The target was a polynucleotide kinase (PNKP) phosphatase domain-containing protein from Candidatus Thorarchaeota archaeon SMTZ-45, or possibly one domain of it: MATYAVDIDGTLCVEDRDWWKYAEAKPIKRNIAKINRLYREGHTIVLYTSRYEDDREVTAKWMKKHGVNYHRIEFGKFRADFYIDSVAKRPEEL

The starting binder was a nanobody (VHH), numbered here sequentially along its chain: EVQLVESGGGVVQPGGSLRLSCVASRIDFAGLDFAWYRQTPGNQRDWLATISIPGYTRYADSVKGRFTVSRDNAKNTVYLQMNSLRPEDTALYYCRDRKYQYWGQGTLVTVSS

Here is the predicted structure of the unmutated complex.
């Protein structure tokens, strides 16, 4: 029983820097399936995104549309070229 | 420093209209996305509308069809046209750029009979 902080752009959907296209973002179905498995196994799934708070409504609607299971969405992740973290996992490792 | 100054608030009857203005200074206005928010006492600020650099817009479901966001790059100004106003639209209204994320003092809109 762990908590997973899960990125959105580039992880659950194909990344596009144009926020007005978020409603139509193409899902990465294999990664969504992995996150949904972790959810069913009893882990806490927190979506952790560099998107802005004003994208909350379109983001939540997209998650419902594509069947993503999660407990909450945290907006405003610090934007960086790389993240270095002792507990980081790439989606391929799941 | 970047400054965002909202104006155009006031007292209006239900069903009325108001146009809010947000003048931005000391920034490259044409290179920024802007959003409108509102706040009632004791609550978090609610997102209402966003306008992109090329002019794409998105609205919260609560105001879609009644509110219109627009921009005038020549005047460094973002507008919020509010039609069919209701008592529940009473709030302090703020604009915000997406890059610097500063808040102004806001402009008060009161909708009462």

The site comprised the target's helical residues W19, W20, Y22, E53, D54, D55, E57, V58 and K61 and its loop residues Y52 and R79, placing aromatic rings beside an acidic patch. The nanobody met it with all three CDRs and part of its framework. All structures and binding outcomes described here were computed, and none was measured.

## Round 1: S52A

In the binder's CDR2, S52 rested against the target's W19 and W20. S52A was predicted to loosen the binder's hold relative to the starting design, which remained the current lead. The variant could not be placed on the target with confidence. Alanine lacks only the serine hydroxyl, so that group may have helped the loop settle beside the tryptophans.

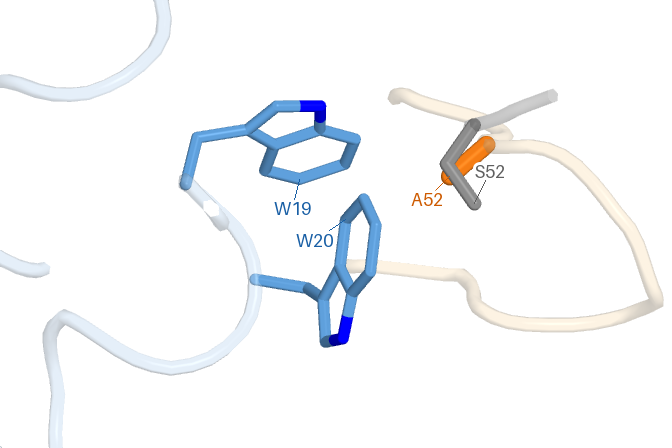
S52A beside the target's W19 and W20, with the old side chain in gray, the new one in orange and target residues in blue. Throughout, dashed lines are the polar contacts of just the one model drawn; the discussion ignores those that don't recur across predictions.

## Round 2: R98G

R98, in CDR3, lay against the target's W19 and Y52 and formed salt bridges with D54 and D55. The computed effect of R98G was strongly unfavorable for binding, and it was not retained. No reliable binding geometry emerged. Glycine presumably gave up both the charge that complemented the aspartates and the long side chain that covered the rings.

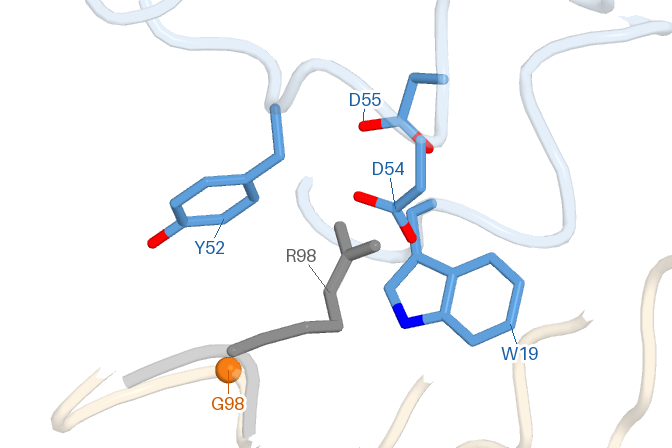
R98G laid onto the earlier design's pose, with the target's W19, Y52, D54 and D55.

## Round 3: R98H

The same arginine, spanning the target's aromatic and acidic residues, was next replaced by histidine. The sequence containing R98H was predicted to bind far more loosely than the current lead and was set aside. Its position on the target was again uncertain. Histidine is shorter and mostly uncharged at neutral pH, and it probably could not reproduce the salt bridges.

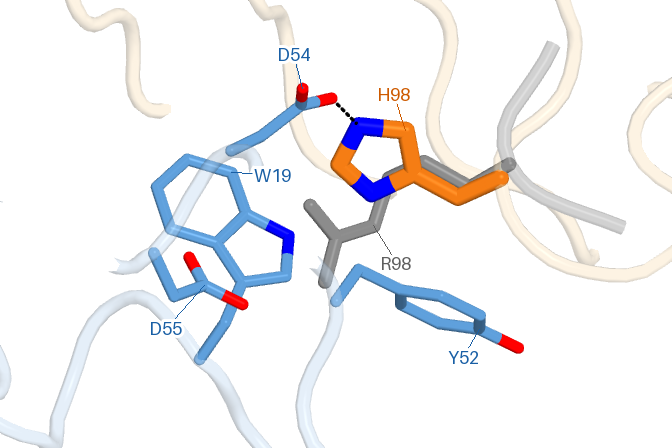
R98H with the target's W19, Y52, D54 and D55.

## Round 4: S52G

S52G removed the CDR2 side chain that lay against the target's W19 and W20. It left the modelled hold tighter, and the variant became the current lead.

G52 only grazed W19, and the binder's P54 lost contact with W20. However, framework residue Y37 gained a hydrogen bond to the backbone of the target's D54, while the binder's R58 gained a salt bridge with D54 and packing against D55. The extra room or backbone freedom of glycine, which alanine would not offer, may have let the binder settle onto the acidic patch.

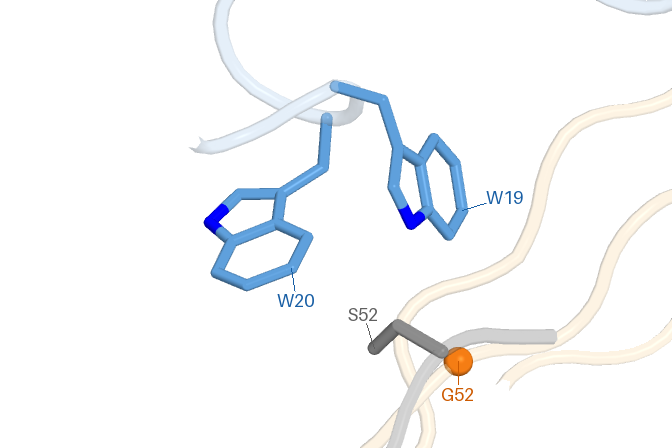
S52G with the target's W19 and W20.

## Round 5: D33P

In CDR1, D33 hydrogen-bonded to the target's W19 and packed against it. D33P was predicted to be highly unfavorable for binding, so aspartate was kept. The modelling found no dependable arrangement for the complex. A proline side chain cannot accept a hydrogen bond from the indole NH, and its ring may also have distorted the loop.

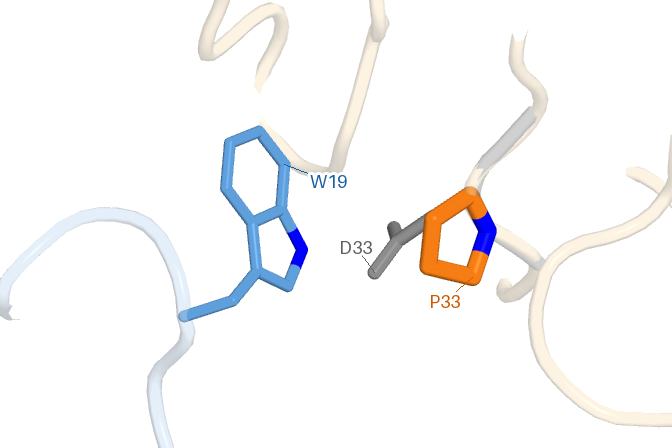
D33P laid onto the earlier design's pose, with the target's W19.

## Round 6: Y56F

Y56, in CDR2, leaned on the target's W20. With Y56F, the predicted tightness of binding was essentially unchanged, and the current lead stood. F56 touched both W19 and W20. The tyrosine hydroxyl thus appeared dispensable, and reaching W19 was not in itself an advantage.

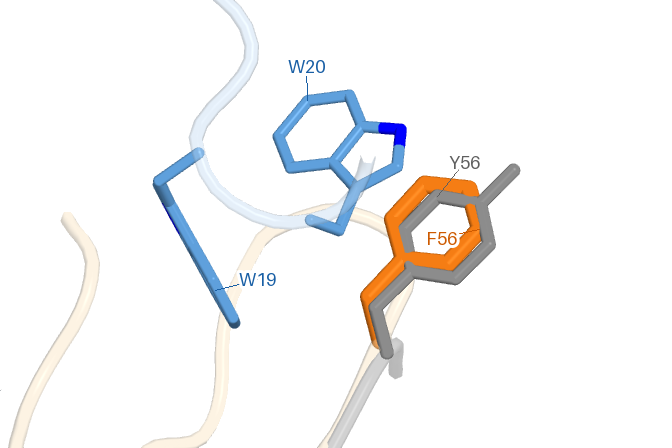
Y56F with the target's W19 and W20.

## Round 7: Y56H

The tyrosine resting on the target's W20 was then changed to histidine. Y56H tightened the predicted hold and was carried forward with S52G.

H56 packed against both W19 and W20. Elsewhere, the binder's D33 stopped packing on W19, and its K64 no longer sat near the like-charged K61 of the target. Because phenylalanine had reached the same tryptophans without benefit, the gain may have come from the smaller, more polar ring or from relief of that repulsion.

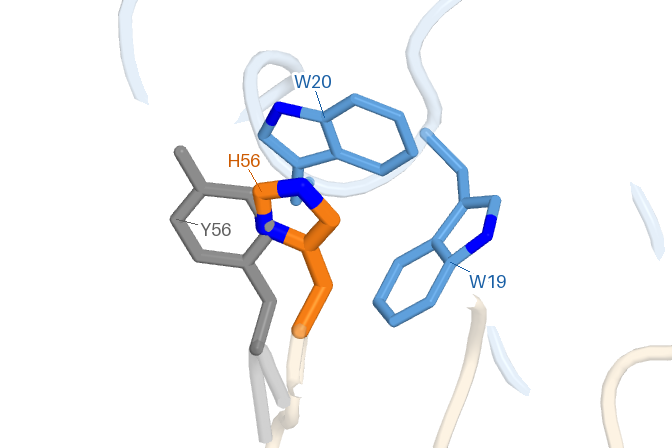
Y56H with the target's W19 and W20.

## Round 8: L32N

L32, in CDR1, had no persistent contact with the target. The computed effect of L32N was favorable for binding, and it joined the current lead. N32 made no lasting contact either, so the interface did not explain the result. An indirect influence on the loop carrying D33 was one possibility.

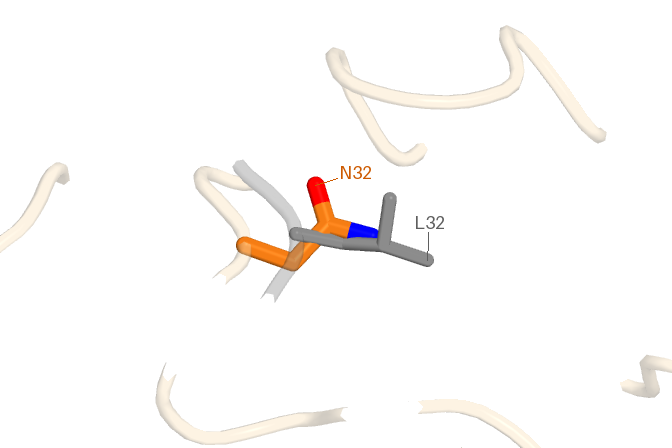
L32N, with no target residue close enough to be drawn.

## Round 9: G52A

G52A added a methyl group where the binder's glycine only brushed the target's W19. The resulting sequence was predicted to bind more loosely, and glycine stayed. A52 packed against W19 and W20, yet alanine had now fared poorly against both serine and glycine. A side chain here probably crowded the tryptophans or restricted the loop, a cost that serine's hydroxyl may have partly offset.

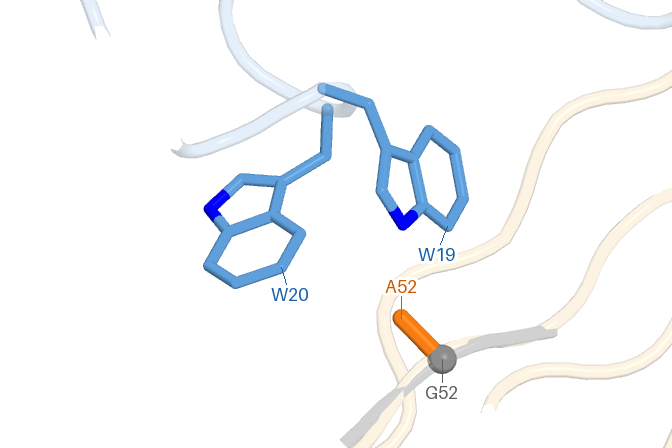
G52A with the target's W19 and W20.

## Round 10: P54G

The binder's P54, in CDR2, no longer made steady contact with the target. P54G left the modelled hold about as it was and was not adopted. G54 also stayed clear of the target, and the exchange of a rigid residue for a flexible one suggested that the loop did not depend on this proline.

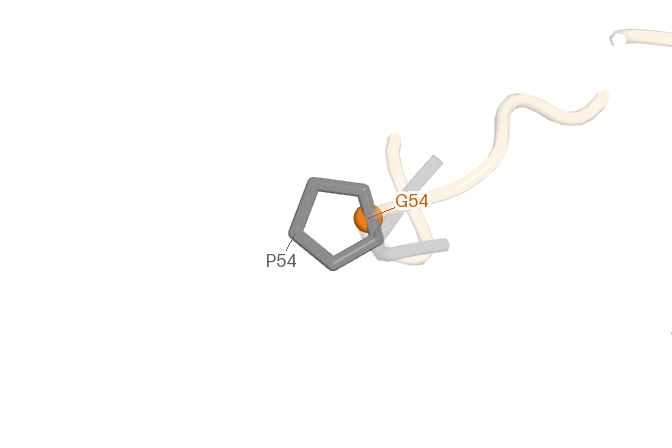
P54G, with no target residue near enough to be shown.

## Round 11: R58K

In the current lead, R58 of CDR2 hydrogen-bonded to the backbones of the target's W19 and D54, packed on W19 and V58, and formed a salt bridge with D55. R58K was predicted to be roughly neutral for binding, and arginine was retained.

K58 lost the W19 backbone bond and the V58 contact but kept the other interactions. It added packing and a salt bridge with D54, while the binder's I53 came to rest on W20. A long, positively charged side chain of either kind seemed sufficient.

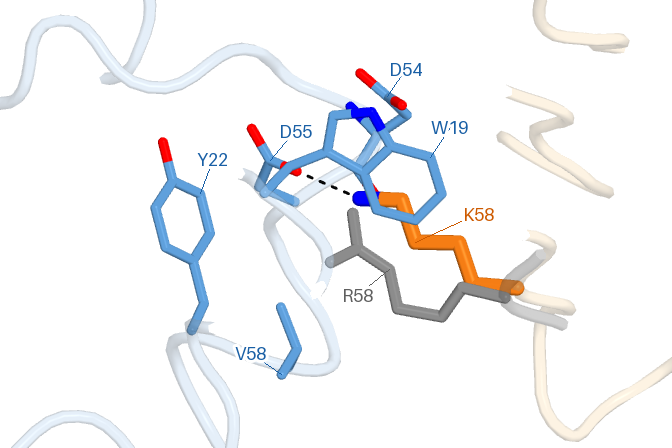
R58K with the target's W19, Y22, D54, D55 and V58.

## Round 12: R98Y

The binder's R98 now packed on the target's W19, Y52 and D54 and paired with D54 and D55, although it also lay near the like-charged R79. The sequence containing R98Y bound far more loosely in the prediction and was discarded. It had no well-defined placement on the target. As with glycine and histidine, the likeliest cause was the loss of positive charge at the aspartates, for which aromatic bulk did not compensate.

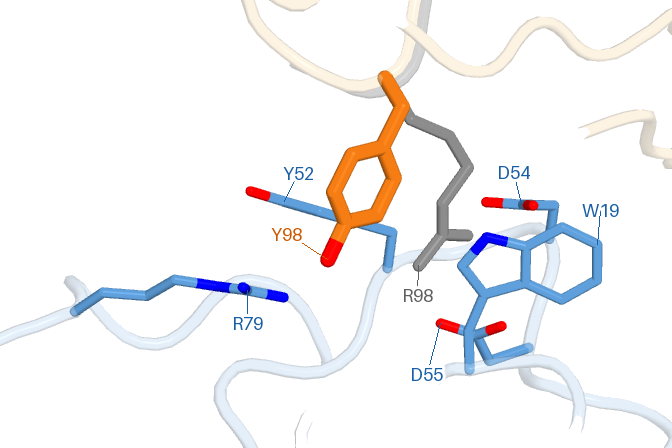
R98Y laid onto the earlier design's pose, with the target's W19, Y52, D54, D55 and R79.

## Round 13: I53V

I53, in CDR2, made only glancing contact with the target's W20. I53V left the predicted hold much the same, and the current lead was kept. The shorter valine had no stable contact with the target, which implied that the original one had contributed little.

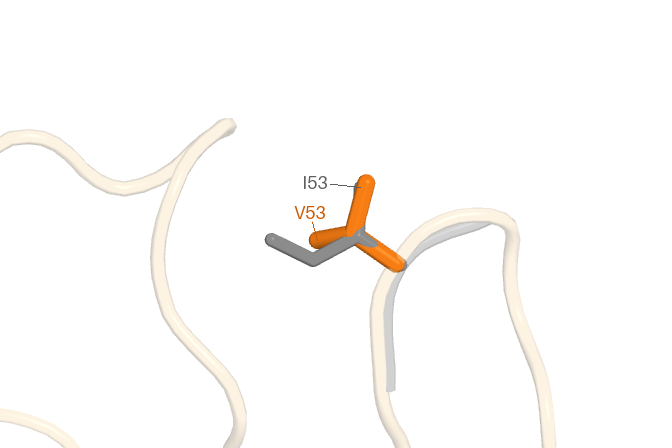
I53V, with no target residue close enough to be drawn.

## Round 14: H56L

The binder's H56 lay against the target's W19 and W20. The modelled effect of H56L was strongly unfavorable for binding, so histidine remained. L56 touched only W20. Tyrosine had done likewise, so losing W19 was unlikely to be the whole explanation. More probably, a flat aromatic ring fitted the indole surface in a way that branched leucine could not.

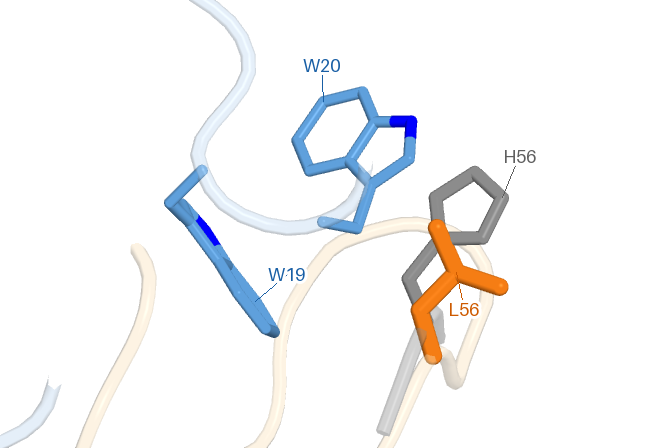
H56L with the target's W19 and W20.

## Round 15: Q101G

Q101, in CDR3, rested on the target's Y52. The sequence containing Q101G was predicted to bind much more loosely and was not taken further. G101 made no sustained contact, and the binder's Y37 lost its hydrogen bond to the backbone of the target's D54. The glutamine may have braced this side of the interface, although glycine could also have made CDR3 too mobile.

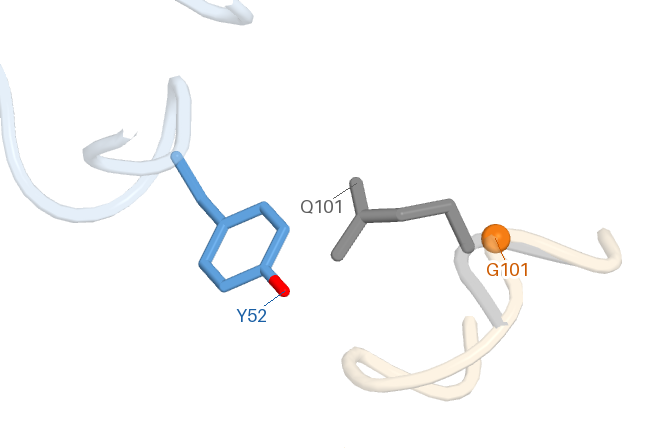
Q101G with the target's Y52.

## Round 16: D33T

In the current lead, D33 hydrogen-bonded to the target's W19 and was once more packed against it. D33T loosened the predicted hold and was not kept. T33 scarcely reached W19, and the binder's R58 lost its bond to the backbone of the target's D54. Together with the proline variant, this suggested that the position needed an acceptor well placed for the indole NH.

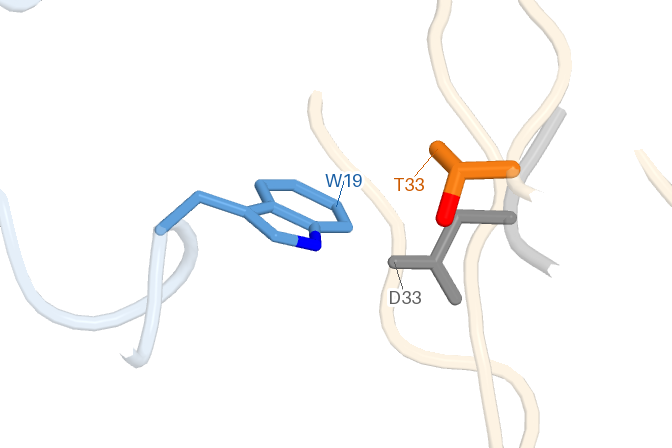
D33T with the target's W19.

## The final design

The best design overall carried L32N/S52G/Y56H: EVQLVESGGGVVQPGGSLRLSCVASRIDFAGNDFAWYRQTPGNQRDWLATIGIPGHTRYADSVKGRFTVSRDNAKNTVYLQMNSLRPEDTALYYCRDRKYQYWGQGTLVTVSS

It was predicted to bind far better than the starting nanobody, although confidence in its modelled interface was only moderate.

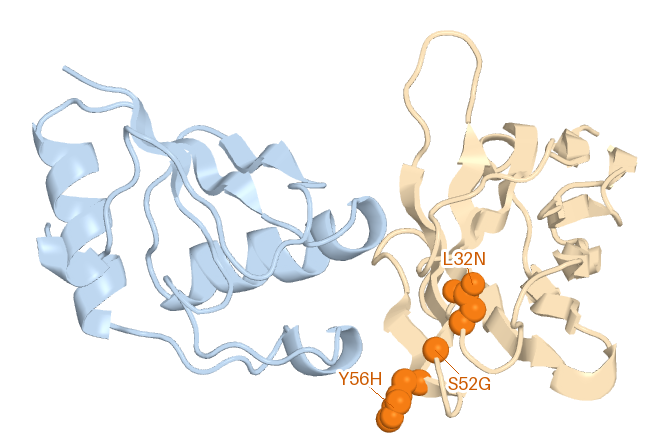
The whole final complex, with the target in pale blue, the binder in pale orange and the side chains that differ from the start as orange spheres.

## What the target favored

The predictions favored a binder that surrounded the target's W19 and brought positive charge to D54 and D55. This called for arginine at binder position 98 and either arginine or lysine at 58. Around the tryptophans, they favored aspartate at 33 to accept a hydrogen bond from W19, glycine at 52, and an aromatic ring at 56, preferably histidine. Glutamine at 101 covered the target's Y52, and asparagine at 32 was preferred to leucine for reasons that remained unclear.

The binder's A35, Y37, W47 and T50 also met the target's D54, and its D61 formed a salt bridge with K61, but these positions were never varied. Positions 53 and 54 tolerated the substitutions tried. The predictions argued against removing the charge at 98, placing proline or threonine at 33, using alanine at 52 or leucine at 56, and stripping the side chain from 101.